The target is a DUF5133 domain-containing protein from Streptomyces, and the binder is an antibody Fv, a heavy and a light variable domain.

Target sequence: MVTPLPHVLRALLARHAEACARRLEGDTTASRRALDDAGYTLCVTTGTRSVEEALARADVLLAAARGRHSEGPSPALTSPAAGGGRPAGCPGAGRP

Starting design, the first current lead: VH: EVQLQQSGAELVRPGASVKLSCKASGYTFKLLIIHWVKQTPVHGLEWIGAIYPYYGITVYNQKFKGKATLTADISSTTAYMELRSLTSEDSAVYFCISIVNPPYPDYWGQGTTLTVSS VL: DIVMTQSPSSLAVSAGEKVTLSCKSSQSLLSDTGEHSDLAWYQQKPGLSPTLLIYWESTRYSGVPDRFTGSGSGTDFTLTITSVQAEDLAVYYCKQDRHPTTFGGGTKLEIK

Structure prediction before any mutation:
Amino acid sequence: MVTPLPHVLRALLARHAEACARRLEGDTTASRRALDDAGYTLCVTTGTRSVEEALARADVLLAAARGRHSEGPSPALTSPAAGGGRPAGCPGAGRP
Amino acid sequence: EVQLQQSGAELVRPGASVKLSCKASGYTFKLLIIHWVKQTPVHGLEWIGAIYPYYGITVYNQKFKGKATLTADISSTTAYMELRSLTSEDSAVYFCISIVNPPYPDYWGQGTTLTVSS
Amino acid sequence: DIVMTQSPSSLAVSAGEKVTLSCKSSQSLLSDTGEHSDLAWYQQKPGLSPTLLIYWESTRYSGVPDRFTGSGSGTDFTLTITSVQAEDLAVYYCKQDRHPTTFGGGTKLEIK
Repeated sequence: MVTPLPHVLRALLARHAEACARRLEGDTTASRRALDDAGYTLCVTTGTRSVEEALARADVLLAAARGRHSEGPSPALTSPAAGGGRPAGCPGAGRP
Repeated sequence: EVQLQQSGAELVRPGASVKLSCKASGYTFKLLIIHWVKQTPVHGLEWIGAIYPYYGITVYNQKFKGKATLTADISSTTAYMELRSLTSEDSAVYFCISIVNPPYPDYWGQGTTLTVSS
Repeated sequence: DIVMTQSPSSLAVSAGEKVTLSCKSSQSLLSDTGEHSDLAWYQQKPGLSPTLLIYWESTRYSGVPDRFTGSGSGTDFTLTITSVQAEDLAVYYCKQDRHPTTFGGGTKLEIK
């Protein structure tokens, strides 16, 4: 996969965070699908096989993007804002 | 496999605060959302809340808002629960739990016994 | 909150006997597609942490012996243990995960 633009990657992380929060409000087919879809999109966009790998690669890519704008120290990687939510992850394998 | 190692037993006085820890082993901590559960003989198992360490998102059972504060440190793979304004009703065994989306492979810490006594 | 009511609160049986444990929810736990109910069963042996036995009402977790069987409807659930063994001495809890997560009060199973 070609390296995604930082703002696209941040948007995908925000969608994944929102899906995690939705899943906590109700364990329904809709909330499970939303979480699976967001995780799958992260995996495809980062070229990884699991959400764990996708999140690790996202951290690297966003840190590298900050480094390209500056030779000095980088601020911490921005995470989506906190909200209420229950844990969720990428299903064992991504969707086909 | 996830393993959760909880901090040791605590004996504290009413009115104090305590911070319980839950150390996760495994490279999947970012995916592990840590739940906390209270166990007493009278009320059985009660869910306190959960934290998403990667996103810094917390959710609480309304019953425990104001009592419990959940935090996590990704670099040390440790989740924390602070209980404030302790009373004897807070005496319990507290478990941390990692729950992975279905299938439900639950991993429970060994529990931490908190005794609040004058 | 969804109230989970377990019965009986305790029972004692002889090894080899069949037992049924009841869990009732104050609201339907049937998934939005009707494919399963979102109910789990846990076993807590003395001095240990709870362990998962059954999820989605009737799906046995990996490594759980075949003698443990979950069944039910949208609000009435049963854990059946056929040919109870001494190692089954435990408290059994049902749990639902609609916000907030709630547990039943538990059923203590003793072996005579």

Residues are numbered straight through each chain as shown. The structures are computer models, and whether a swap strengthens, weakens or leaves binding alone is likewise a calculation, not a laboratory measurement.

The first variant makes the swap V100D in CDR-H3, the heavy chain's third binding loop. It is predicted to be helpful, so Asp100 joins the current lead. Neither the old valine nor the new aspartate has a steady contact with the target, though the modelled pose shifts. The contacts therefore don't explain the gain.

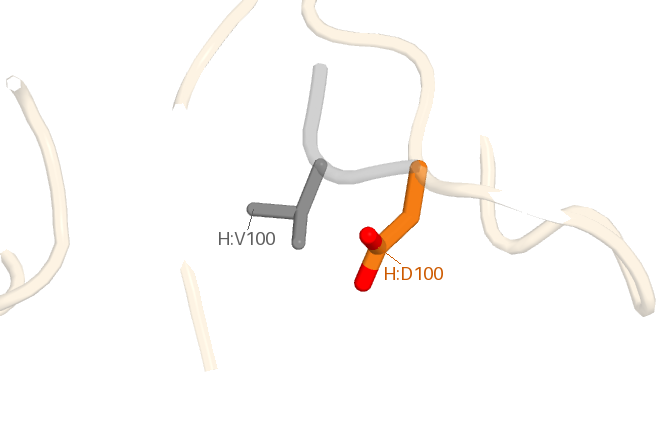
Heavy V100D, with the old side chain in gray, the new one in orange and the target's residues in blue; here no target residue is close enough to be drawn. Each close-up shows one of several predicted models, with close polar atoms joined by dashes; a bond that most other predictions lack is treated as absent in the text.

Next, T58D places an aspartate in the heavy chain's CDR-H2. This swap is predicted to be harmful, and the lead keeps Thr58. The threonine only grazes target Leu24; the aspartate loses even that, and the pose moves. A likely reason is that a charged side chain gains nothing beside a greasy leucine.

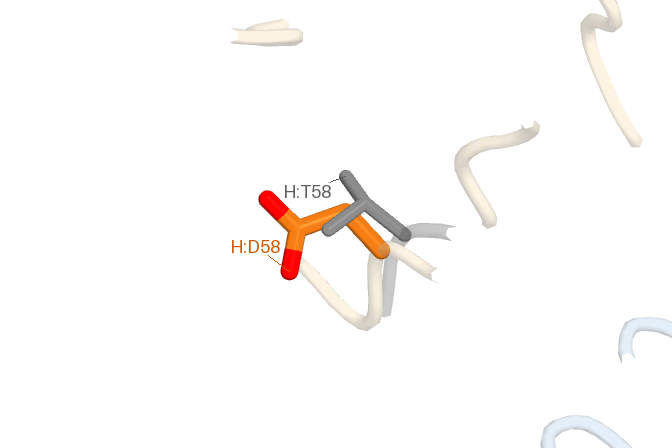
Heavy T58D, with no target residue close enough to be drawn.

P102S returns to CDR-H3 of the heavy chain. Predicted affinity is higher, and Ser102 is carried forward. Pro102 rests against target Arg32, while Ser102 has no steady contact of its own. The new contacts belong to its neighbor: heavy Asn101 now hydrogen-bonds to the backbone of Arg32 and lies against both Arg32 and Leu35 of the target. Perhaps the smaller serine lets Asn101 settle in more closely.

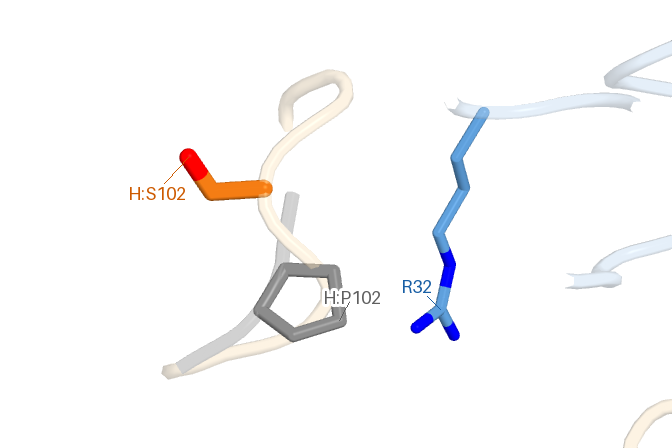
Heavy P102S, with target Arg32.

In CDR-H2, the heavy-chain swap Y52F removes a single hydroxyl group. It is predicted to be helpful, and Phe52 enters the current lead. Tyr52 sits against target Cys20 and Leu24 without a hydrogen bond; Phe52 keeps Cys20 and gives up Leu24. The lost contact doesn't account for a gain, but the hydroxyl has no visible partner here, so a purely greasy ring may simply suit the spot better.

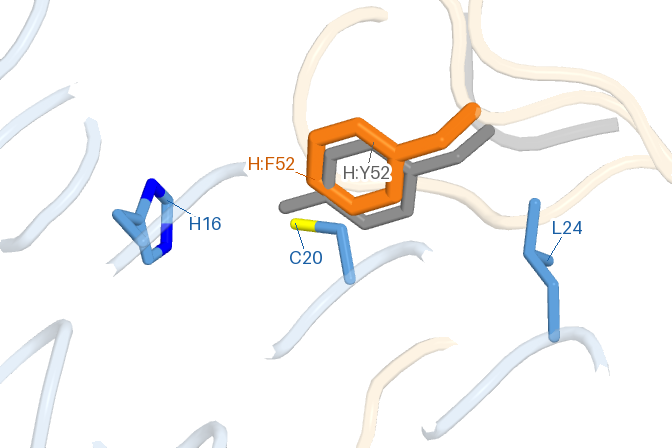
Heavy Y52F, with target His16, Cys20 and Leu24.

The swap A50R, also in the heavy chain's CDR-H2, trades a very small side chain for a long, positively charged one. Predicted affinity is lower, so Ala50 stays. Alanine just brushes target Leu24, whereas arginine lies against it and hydrogen-bonds to its backbone. On paper that is more contact, yet the whole pose shifts. The likely lesson is that the bulk and charge cost more than the added contacts return.

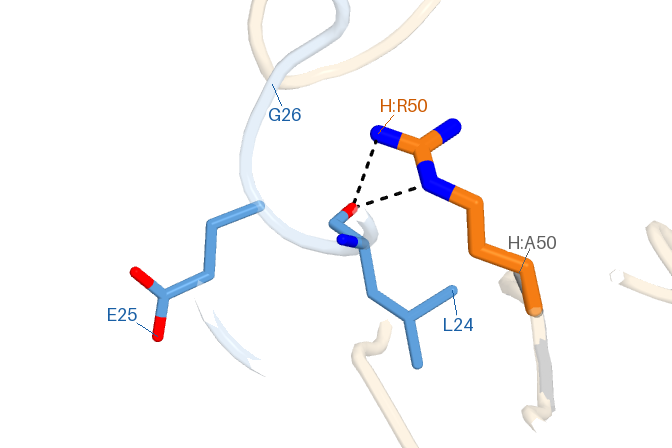
Heavy A50R, the old binder laid onto the new pose, with target Leu24, Glu25 and Gly26.

On the light chain, S31A in CDR-L1 removes a hydroxyl from a residue with no steady target contact. The variant is predicted to be harmful, and Ser31 remains. Ala31 itself merely grazes target Thr29, but the surroundings change. Light Asp32 loses its hydrogen bonds to Thr29, both side chain and backbone, and heavy Pro103 leaves target Asp27. In exchange, heavy Val59 meets target Glu25, and the backbones of heavy Asn101 and Ser102 hydrogen-bond to Arg32. The loss of Asp32's bonds probably outweighs these gains.

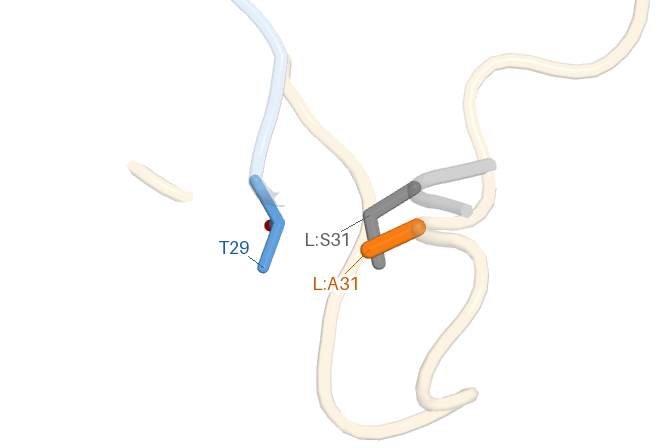
Light S31A, with target Thr29.

Y54F in the heavy chain's CDR-H2 is, like Y52F, the loss of one hydroxyl. This time the swap is predicted to be very harmful, and Tyr54 stays in the lead. Tyr54 lies against target Leu55 and Asp59 and hydrogen-bonds to Asp59; Phe54 keeps only Leu55. Elsewhere, heavy Tyr55 loses its bond to the backbone of target Leu13, heavy Pro103 leaves Asp27, and light Asp32 loses its bond to the backbone of Thr29, while light His36 gains one to Thr29. The contrast with position 52 suggests that a tyrosine's hydroxyl matters where it has a polar partner.

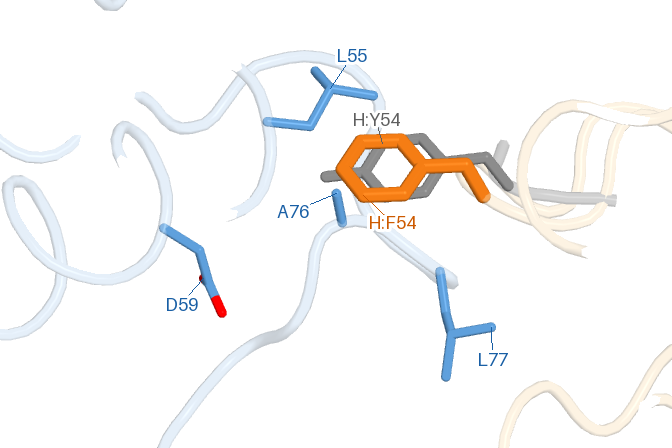
Heavy Y54F, with target Leu55, Asp59, Ala76 and Leu77.

One residue along, the heavy-chain swap Y55Q replaces an aromatic ring with a flexible polar chain. Predicted affinity is much lower, and Tyr55 is kept. Tyr55 hydrogen-bonds to target His16 and to the backbone of Leu13, and its ring covers His16, Ala17 and Cys20. Gln55 only skims His16, Cys20, Val51 and Leu55. Heavy Ile57 also lets go of Leu24, though heavy Phe52 picks up Leu35. Glutamine is polar enough to hydrogen-bond, but it has no ring to cover this patch, which probably explains much of the loss.

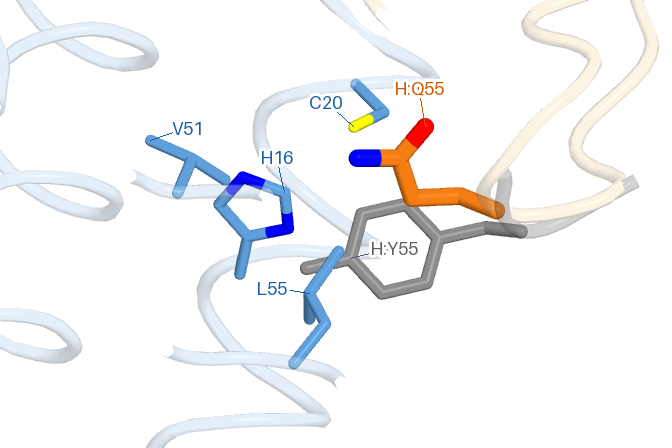
Heavy Y55Q, the old binder laid onto the new pose, with target His16, Cys20, Val51 and Leu55.

N101Y, in CDR-H3 of the heavy chain, goes the other way, from a small polar side chain to a large aromatic one. It is predicted to be harmful, so Asn101 stays. In the current lead, Asn101 hydrogen-bonds to target Arg23, to Asp36 and to the backbone of Arg32, and rests against Arg32 and Leu35. Tyr101 keeps Leu35 and gains a hydrogen bond to His16, but loses the rest. One new bond seems a poor trade for three in such a polar corner.

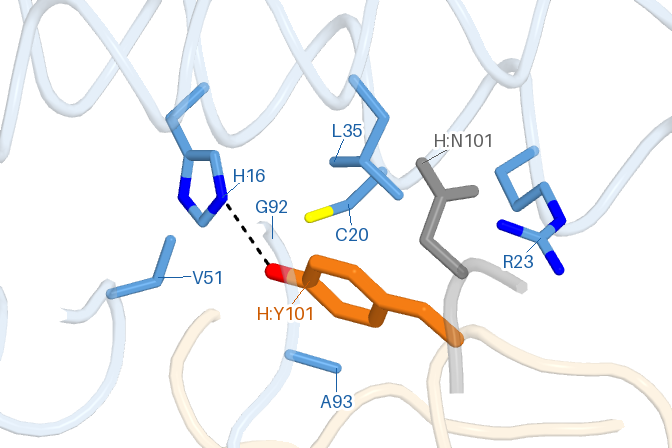
Heavy N101Y, with target His16, Cys20, Arg23, Leu35, Val51, Gly92 and Ala93.

The light-chain swap D97K, in CDR-L3, reverses a charge. It is predicted to be helpful, and Lys97 joins the current lead. Asp97 sits near target Asp27, negative facing negative. Lys97 rests against Asp27 and forms a salt bridge with it, though it also comes close to the positive Arg32, and heavy Pro103 loses its contact with Asp27. Replacing a repulsion with an attraction is the likely source of the gain.

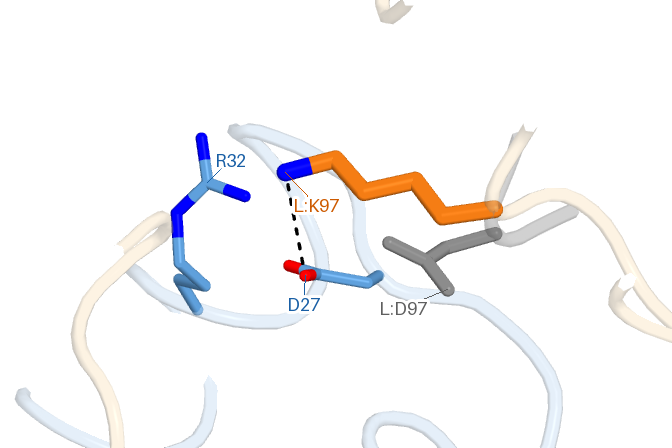
Light D97K, with target Asp27 and Arg32.

T33N, in the light chain's CDR-L1, exchanges one small polar residue for another. The swap is predicted to be harmless, neither better nor worse, and the lead keeps Thr33. Both side chains lie against target Thr29, and Asn33 adds a hydrogen bond to it. The contacts don't show why that bond brings no benefit; an extra bond in a model is not always extra predicted affinity.

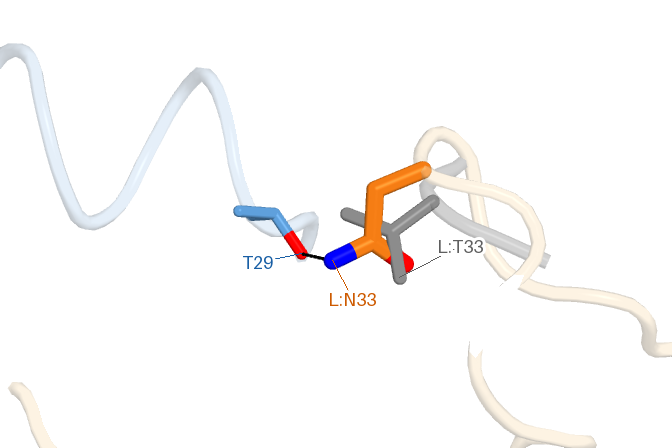
Light T33N, with target Thr29.

I51T, in the heavy chain's CDR-H2, puts a polar hydroxyl where a greasy side chain was. Predicted affinity is much lower, so Ile51 stays. Yet Ile51 only brushes target Leu24, and Thr51 merely loses that touch. So small a change in contact doesn't explain so large a drop, though the loss of greasy character may contribute.

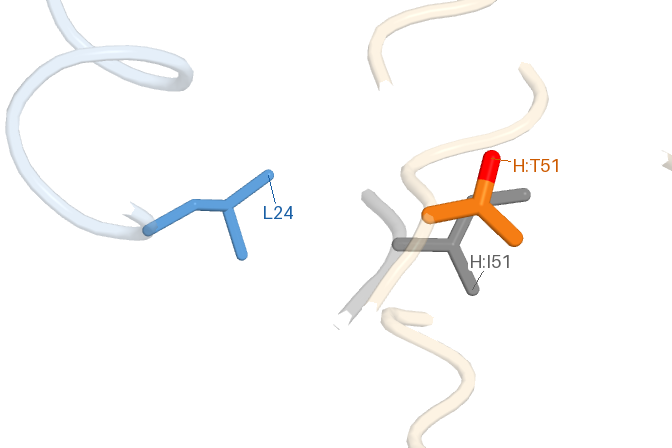
Heavy I51T, with target Leu24.

At light-chain position 33 again, T33K brings in a long, positively charged side chain. This variant is predicted to be harmful, and Thr33 is retained. Lys33 still lies against target Thr29, but neighboring light Asp32 loses its contact with target Thr28. The added length and charge probably disturb a spot that tolerates asparagine.

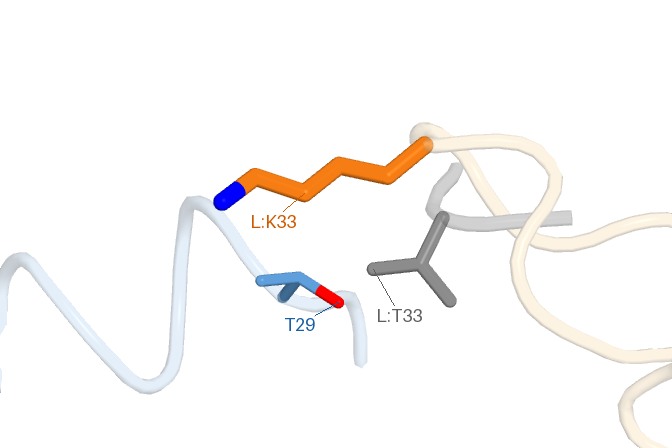
Light T33K, with target Thr29.

The heavy-chain swap I51V trims Ile51 slightly while keeping it greasy. It is predicted to be harmless, level with the current lead, which keeps isoleucine. Val51 grazes target Leu24 just as Ile51 does. Set beside I51T, this suggests that greasy character matters more here than exact size.

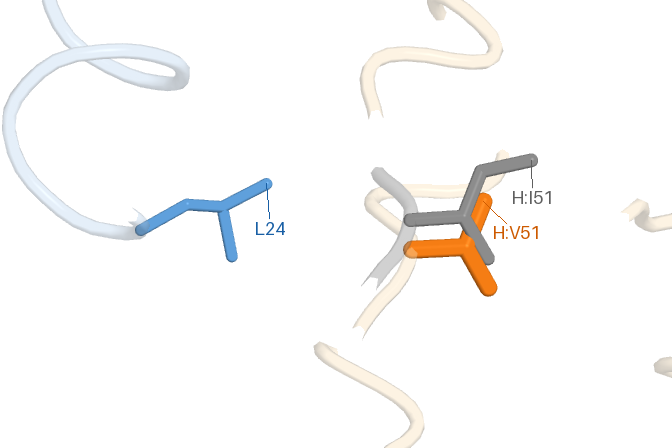
Heavy I51V, with target Leu24.

Y27E, in the heavy chain's CDR-H1, swaps an aromatic ring for a negative charge. The outcome is predicted to be harmless, and Tyr27 stays. The tyrosine has no steady target contact, and Glu27 only skims target Glu52. Two negative charges would be expected to repel, but so slight a meeting may matter little.

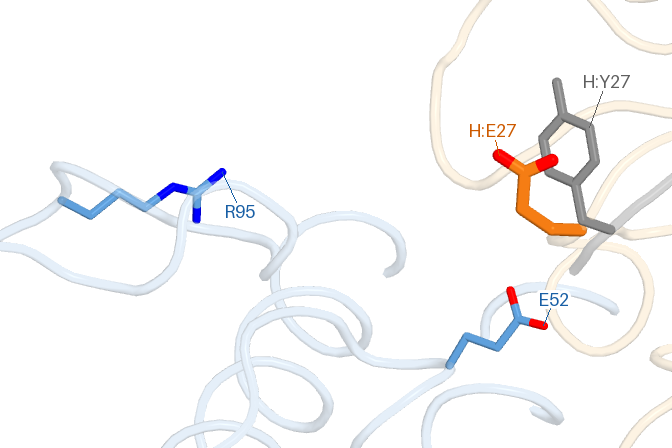
Heavy Y27E, with target Glu52 and Arg95.

S102W places the largest natural side chain at the CDR-H3 position where the heavy chain now has serine. It is predicted to be very harmful, and Ser102 remains. Ser102 only grazes target Arg23 and Arg32. Trp102 makes a backbone hydrogen bond to Arg32, but the pose shifts, heavy Ile33 leaves Arg23, and heavy Asn101 loses its hydrogen bonds to Arg23 and to the backbone of Arg32. The bulk of tryptophan probably crowds out its more useful neighbor.

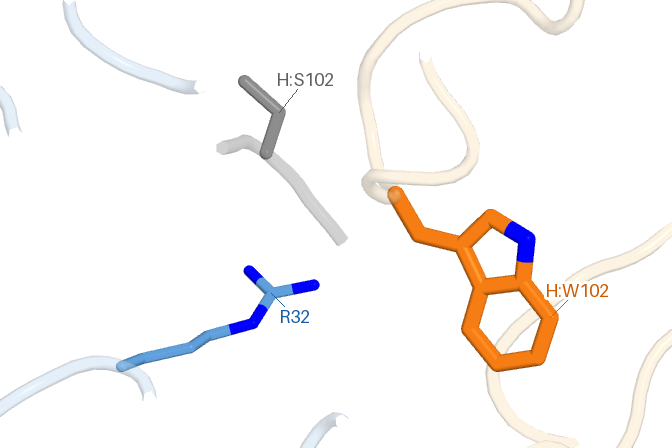
Heavy S102W, the old binder laid onto the new pose, with target Arg32.

The overall best design therefore carries heavy V100D, P102S and Y52F with light D97K, and its predicted affinity is much higher than the starting design's.

Final design: VH: EVQLQQSGAELVRPGASVKLSCKASGYTFKLLIIHWVKQTPVHGLEWIGAIFPYYGITVYNQKFKGKATLTADISSTTAYMELRSLTSEDSAVYFCISIDNSPYPDYWGQGTTLTVSS VL: DIVMTQSPSSLAVSAGEKVTLSCKSSQSLLSDTGEHSDLAWYQQKPGLSPTLLIYWESTRYSGVPDRFTGSGSGTDFTLTITSVQAEDLAVYYCKQKRHPTTFGGGTKLEIK

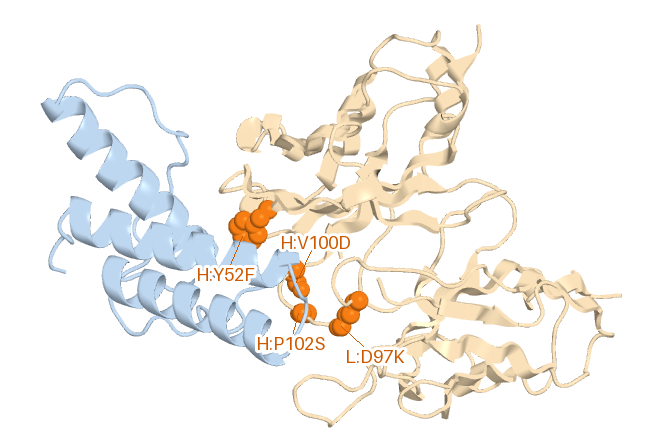
The whole final complex, with the target in pale blue, the binder in pale orange and the side chains that differ from the start as orange spheres.

What does this target want from a binder? The predictions favor a heavy chain that does most of the work. In CDR-H2, Tyr54 and Tyr55 carry much of the interface, and each seems to need both its ring and its hydroxyl: the first for target Leu55 and Asp59, the second for His16, Cys20 and the backbone of Leu13. Position 52 favors a plain aromatic ring against Cys20. Position 51 favors a greasy side chain, while arginine at 50 and aspartate at 58 are best avoided.

In CDR-H3, the predictions favor a small polar asparagine at 101, reaching Arg23, Arg32 and Asp36, beside a small residue at 102 that leaves it room. Aspartate at 100 is favored too, for reasons the contacts don't reveal.

On the light chain, a positive charge at 97 suits target Asp27. Position 33 favors small polar residues over lysine, and Ser31 is best kept, since Asp32 beside it appears to hold Thr29. Heavy Leu31, Ile33 and Ile57 also touch the target in the final model, but no swap tests them, so their importance remains open.